The target is a bacterial carbohydrate kinase family protein: MTMTVAAVGVHVLDTHVLGISSIPSGSEGQLVETIRMSAAGTAGGTALVLARLGATVRSYGAVGDDPVGDTLLALLRRSGVDVGGLVRKPEAQTSASVLPVQPNG

The starting design is a 66-residue minibinder: SALDEILELLDQALAGRSPERVERIKREVREKYERAKELYGDAEFGVVVIDNDDDDPIVDVGPVAN

Predicted starting complex, target first:
């Protein structure tokens, strides 16, 4: 009697930038209200959500041996995901995306 | 291929299930992967399998990016 979830494939670190009025041009920077990071995508996002709802979740796939990968694994672990099937690959880059979030959605 | 790698990882993930159940899940993954490939083209895909106390497992295949 075991409820199990396997999340297989590329897991993505998704960064939401909150309180941004416009996307800065080229080399410009902008101070923002909040930066939120989460696991995302069909594999990573579903793994995170289901683990927080109490399911037994194990993730499988490759993650880069880079700081982005370190962060992704930490977020998955904090949500209760078993990361034992995720293999660190030095020659790979961890998938990531950045989503600026403006007030009107 | 990327699908073959996913199916190999599913063998690890589904260790302990009957061979018939594993093959049923892998068939559904293959079918849904091919449909996703038709819809999204040369995208990378993730696979989620939910195997709980319900009669049928749930299989979802979708692109890595939302």
């Amino acid at each position: 009697m075991t409820m199990t979830v396997a999340a297989v494939g590329v897991h993505v670190l998704d960064t939401h930038v909150l309180g941004i009025s416009s996307i800065p041009s080229g080399s410009e920077g902008q101070l923002v209200e909040t930066i939120r990071m989460s696991a995302a995508g069909t594999a990573g996002g579903t793994a995170l959500v289901l683990a927080r709802l109490g399911a037994t979740v194990r993730s499988y796939g490759a993650v880069g041996d880079d700081p982005v990968g370190d962060t992704l694994l930490a977020l998955l672990r904090r949500s209760g995901v078993d990361v034992g099937g995720l293999v660190r690959k030095p020659e790979a880059q961890t998938s990531a995306s950045v989503l600026p979030v403006q007030p009107n959605g | 291929s990327a699908l073959d790698e996913i199916l190999e990882l599913l063998d690890q993930a589904l260790a302990g299930r009957s061979p018939e159940r594993v093959e049923r899940i892998k068939r559904e993954v293959r079918e849904k992967y091919e449909r996703a490939k038709e819809l999204y083209g040369d995208a990378e895909f993730g696979v989620v399998v939910i195997d709980n106390d319900d009669d049928d497992p749930i299989v979802d295949v979708g692109p890595v990016a939302n």

The site spans the target's strand from Thr4 to Val8, its flanking loops, the strand residues Arg58 and Tyr60, and a helix bearing Thr42, Ala43, Thr46 and Leu50. The binder's first strand pairs with the target's through backbone hydrogen bonds, while its first helix rests on target Val8 and Tyr60.

All structures and binding outcomes here come from computation, and none has been measured. Each design adds one mutation to the parent, the best design so far.

## Gly46Asn

Binder Gly46, in the first strand, only grazes target Val8, Thr42 and Ala43. What does Gly46Asn do there?

The design is inferior by the score and has no reliable pose. This parent may not accommodate the added side chain, though no contacts are available to show why.

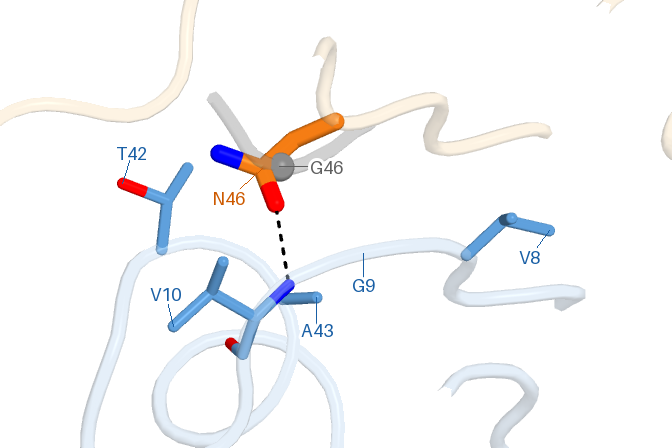
Gly46Asn beside target Val8, Val10, Thr42 and Ala43, with the old side chain in gray, the new one in orange and target residues in blue. These views use one predicted model apiece and draw its polar contacts as dashes; a bond that most other predictions lack is treated as absent in the text.

## Asp51Thr

Binder Asp51 pairs its backbone with target Thr4. How does Asp51Thr compare?

The score is about level. Thr51 keeps the hydrogen bond, and binder Asn52 now contacts target Met1. A bond between backbones probably has little need of the lost charge.

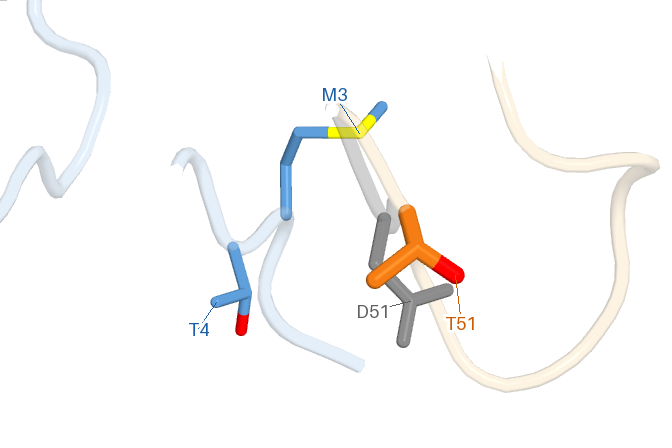
Asp51Thr with target Met3 and Thr4.

## Arg17Leu

Binder Arg17, in the loop after the first helix, brushes target Thr4. What follows from Arg17Leu?

By the score, the result is inferior, and its placement is uncertain. Leucine lacks arginine's reach and hydrogen-bonding groups, which may matter near a polar threonine.

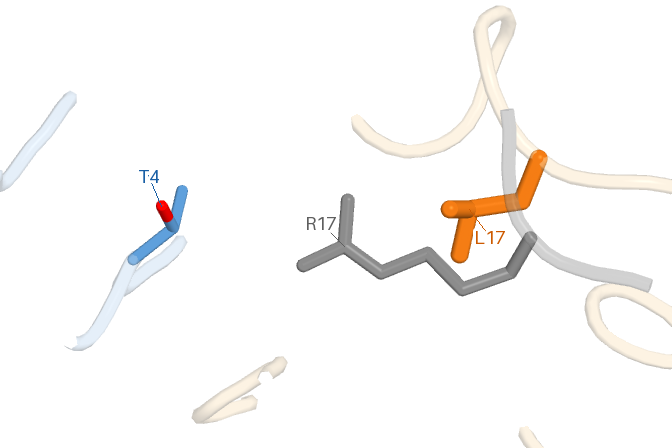
Arg17Leu near target Thr4.

## Pro63Leu

In the binder's second strand, the backbone of Pro63 hydrogen-bonds to target Thr42. What is the effect of Pro63Leu?

This design is inferior by the score, with no dependable pose. Proline's ring restricts the backbone and may hold this stretch in a shape that suits the target's helix.

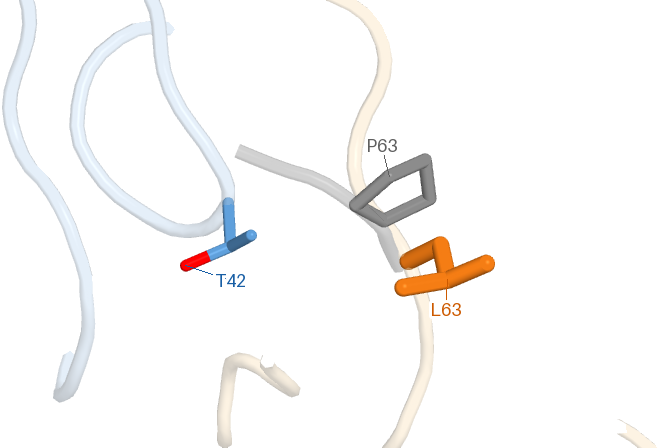
Pro63Leu beside target Thr42.

## Gly62Pro

Binder Gly62, in the same strand, makes only glancing contact with target Thr42. How does Gly62Pro fare?

The score rates it inferior, and the binder is not placed with confidence. Proline removes a backbone hydrogen-bond donor and forbids many angles open to glycine, so it may distort the strand.

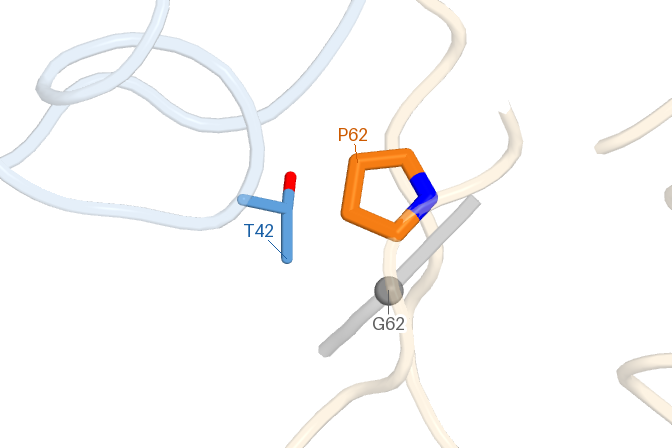
Gly62Pro near target Thr42.

## Val47Thr

Binder Val47 forms a backbone hydrogen bond with target Val8. What happens with Val47Thr?

It proves inferior by the score and yields no trustworthy pose. Threonine has nearly valine's shape but replaces a methyl with a hydroxyl, which suggests that this position prefers a nonpolar side chain.

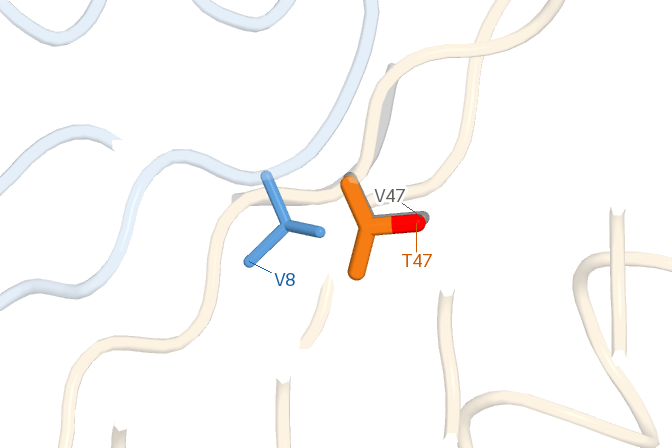
Val47Thr beside target Val8.

## Leu14Phe

Binder Leu14, in the first helix, has no consistent target contact. What does Leu14Phe change?

The design is superior by the score and becomes the parent. Phe14 lies against target Thr4 and Ala6, where small side chains probably leave room for a broad ring. That gain apparently outweighs three losses: binder Ile6 and Val48 leave target Val8 and Thr42 respectively, and binder Pro63 loses its hydrogen bond.

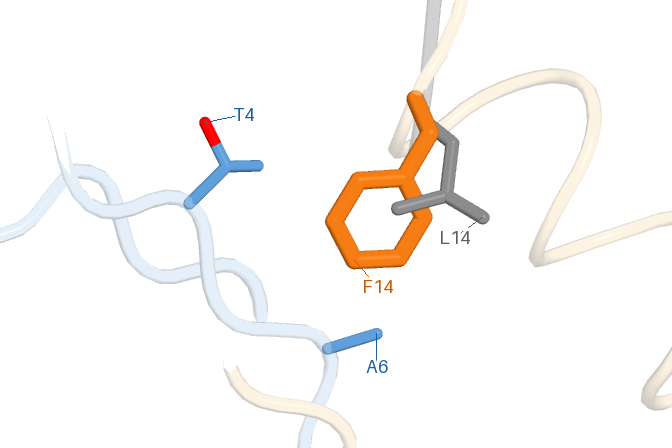
Leu14Phe with target Thr4 and Ala6, the old binder overlaid on the new pose.

## Glu38Arg

Binder Glu38, in the second helix, makes no regular contact with the target. What comes of reversing its charge with Glu38Arg?

By the score this is superior, so Arg38 joins Phe14 in the parent. The arginine makes no regular contact either, but binder Ile6 returns to target Val8 and binder Pro63 bonds to target Thr42 again. The effect seems indirect, perhaps acting through the binder's fold or overall charge.

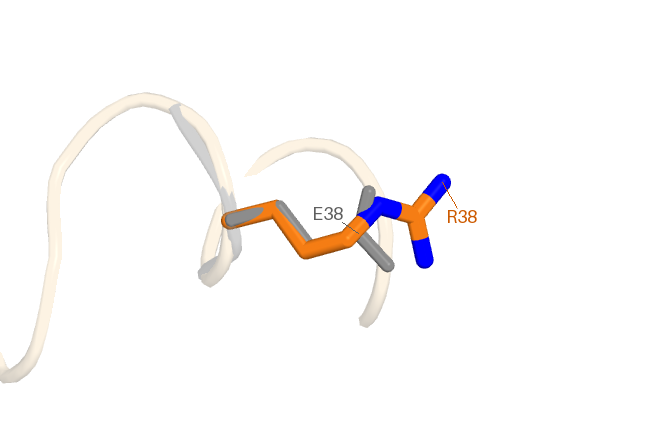
Glu38Arg, the old binder overlaid on the new pose, with no target residue close enough to show.

## Val61Tyr

Binder Val61, in the second strand, lightly touches target Thr42. How does Val61Tyr turn out?

It is far inferior by the score, and no convincing pose emerges. The much larger ring may disrupt packing within the binder or crowd its approach to the target's helix.

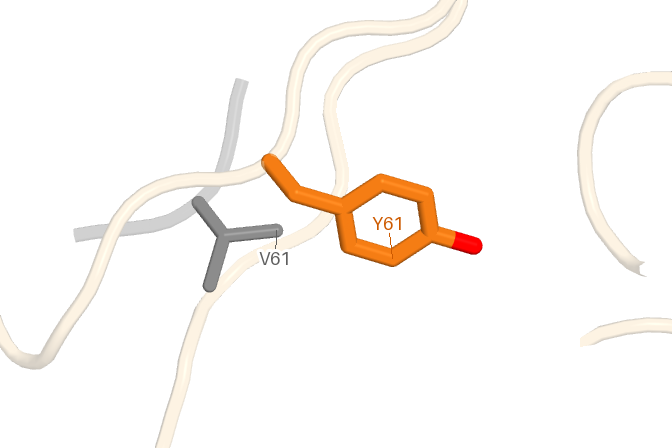
Val61Tyr, with no target residue close enough to show.

## Asn66Val

Asn66 ends the binder and has no lasting target contact. Does Asn66Val make a difference?

The score hardly moves, and the parent stays. Val66 also finds no partner, as might be expected of a loose chain end. Elsewhere, binder Asp54 meets target Met1 and binder Ile6 leaves target Val8.

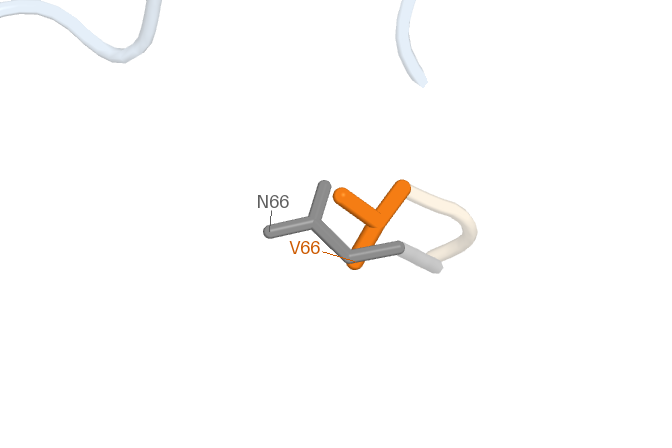
Asn66Val, the old binder overlaid on the new pose, with no target residue in range.

## Gly46Asn with Phe14 and Arg38

Binder Gly46 still just skims target Val8, Thr42 and Ala43. What does Gly46Asn do in the present parent?

Here it is superior by the score and is carried forward. Asn46 hydrogen-bonds to the backbone of target Val10 and to target Thr42, against which it also packs. Binder Ile6 loses target Val8, and binder Val48 loses target Ala7 and Thr46.

The amide seems well suited to bridging the target's loop and helix. Since the same mutation was inferior earlier, Phe14, Arg38 or both may settle the binder into a position where those bonds can form.

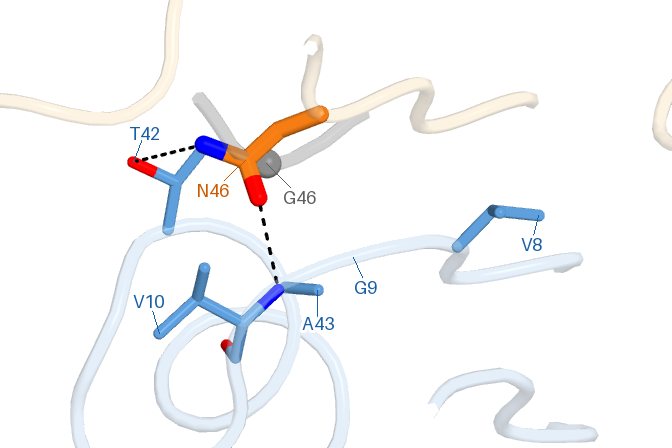
Gly46Asn with target Val8, Gly9, Val10, Thr42 and Ala43.

## Leu9Asp

Binder Leu9, in the first helix, rests on target Val8 and Tyr60. What is the result of Leu9Asp?

The two designs score about the same. Asp9 gives up Val8 but still packs on Tyr60. The backbones of binder Asp9 and Ala13 now hydrogen-bond to that tyrosine, and binder Val48 regains target Thr46. These additions may offset the lost nonpolar contact.

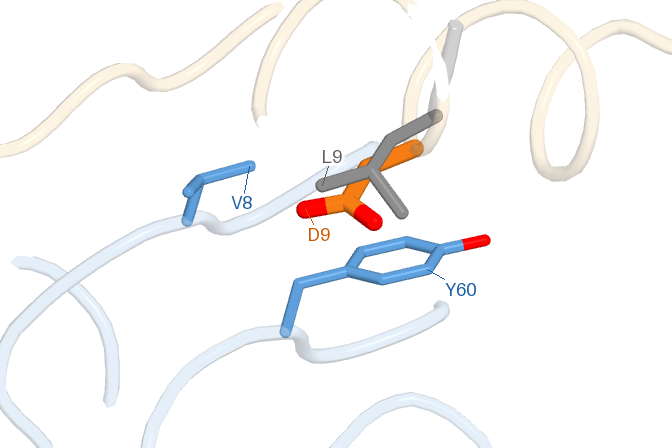
Leu9Asp with target Val8 and Tyr60.

## Val64Ile

Binder Val64, in the final loop, sits against target Val10. What does the extra carbon of Val64Ile bring?

The score is essentially unchanged. Ile64 makes the same contact, so either branched nonpolar side chain appears adequate.

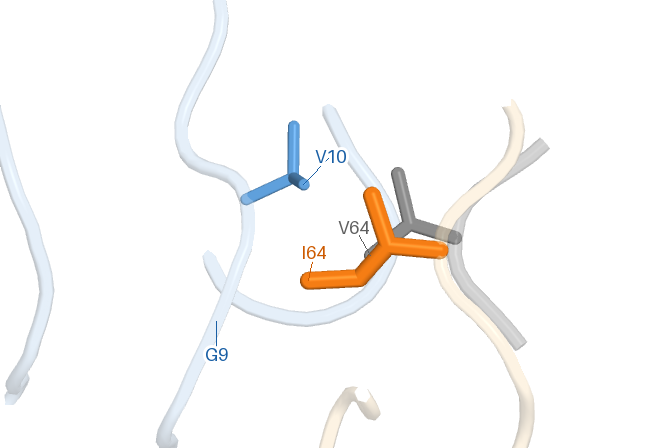
Val64Ile beside target Gly9 and Val10.

## Ile50Leu

Binder Ile50, in the first strand, nestles against target Met3, Val5 and Leu50. How does its isomer do in Ile50Leu?

It roughly ties with the parent. The new leucine keeps target Met3 and Leu50 but loses Val5, and binder Arg17 loses a hydrogen bond to the backbone of target Thr2. Nonpolar bulk probably matters more to this patch than exact branching.

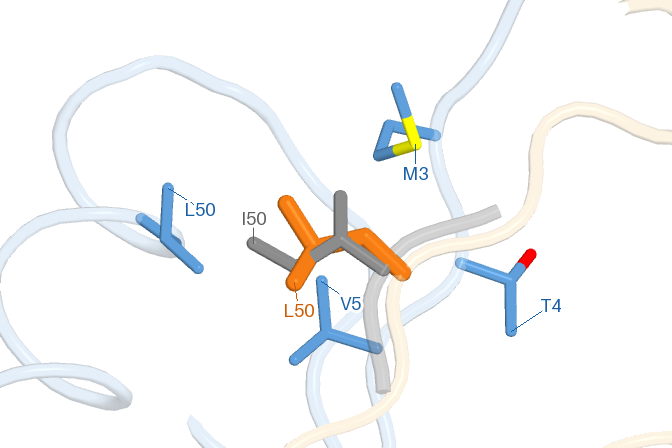
Ile50Leu with target Met3, Thr4, Val5 and Leu50.

## Phe45Tyr

Binder Phe45, in the first strand, has only faint contact with target Val8 and Gly9. Does the hydroxyl added by Phe45Tyr matter?

The score shows no real difference. Tyr45 is just as marginal to the interface, and its hydroxyl finds no target partner.

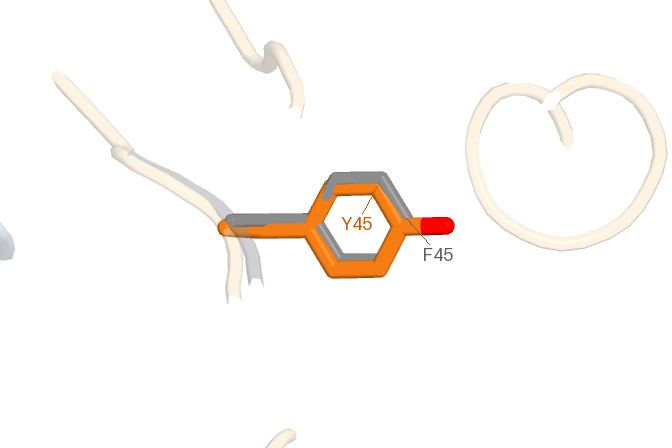
Phe45Tyr, with no target residue near enough to draw.

## Leu9Tyr

The parent retains Leu9 against target Val8 and Tyr60. Where does Leu9Tyr leave the design?

It comes out about even by the score. Tyr9 keeps both contacts, and its backbone and that of binder Ala13 hydrogen-bond to target Tyr60. With leucine, aspartate and tyrosine scoring alike, the position seems permissive, and extra hydrogen bonds need not bring a gain.

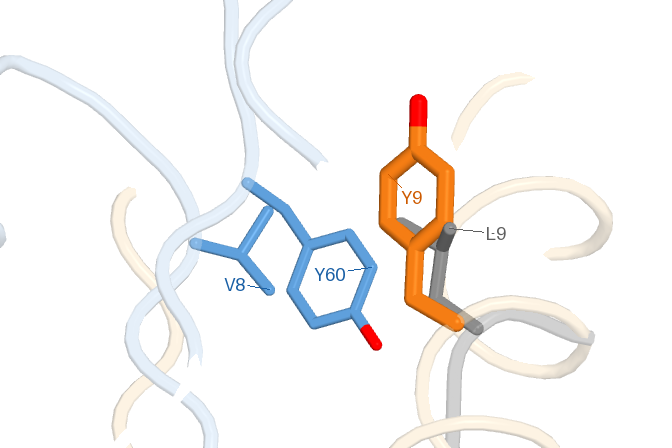
Leu9Tyr with target Val8 and Tyr60.

## Ala13Gly

Binder Ala13, in the first helix, lies against target Tyr60. What does removing its methyl with Ala13Gly do?

The design is inferior by the score. Gly13 only brushes target Thr4 and Tyr60, although binder Val48 recovers target Thr46. The likely costs are lost packing on the ring and glycine's tendency to loosen a helix.

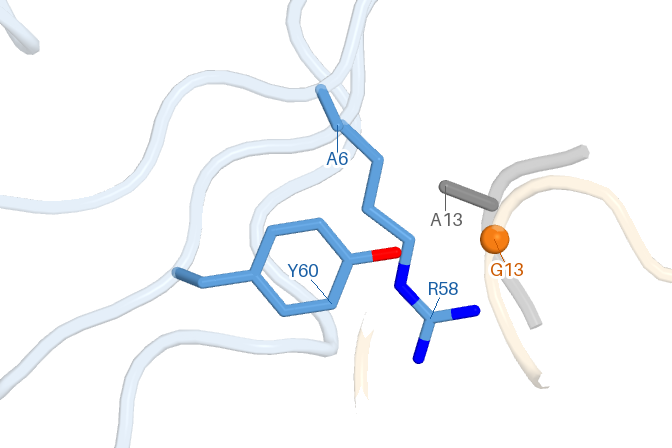
Ala13Gly with target Ala6, Arg58 and Tyr60.

## What this target wants

The best design carries Leu14Phe, Glu38Arg and Gly46Asn. It is far superior to the start by the score, and its interface is predicted with confidence.

Its sequence is: SALDEILELLDQAFAGRSPERVERIKREVREKYERAKRLYGDAEFNVVVIDNDDDDPIVDVGPVAN

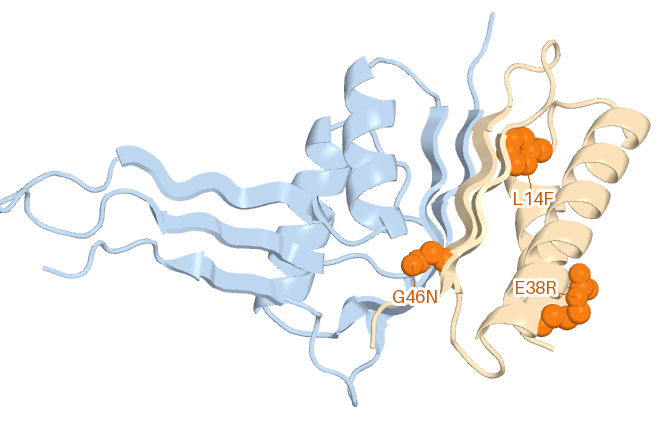
The final complex, with the target in pale blue, the binder in pale orange and the side chains that differ from the start as orange spheres.

The predictions favor a binder strand whose positions 47, 49 and 51 pair through their backbones with target Val8, Ala6 and Thr4. They favor valine over threonine at 47, while aspartate or threonine serves at 51. Aliphatic side chains suit position 50, against target Met3 and Leu50, and position 64, against target Val10. Asparagine at 46 links target Val10 and Thr42, but is favored only in the parent carrying Phe14 and Arg38, the latter a residue without steady target contact.

Along the binder's first helix, the modelled preference is for an aromatic ring at 14 over target Thr4 and Ala6, and for alanine at 13 against target Tyr60. Binder Gln12 also hydrogen-bonds to that tyrosine, and binder Arg17 bonds to target Thr4 and the backbone of Thr2. Positions 9, 45 and 66 tolerate the alternatives tried.

The predictions argue against glycine at 13, leucine at 17, and changes that may disturb the second strand: proline at 62, leucine at 63 and, most of all, tyrosine at 61.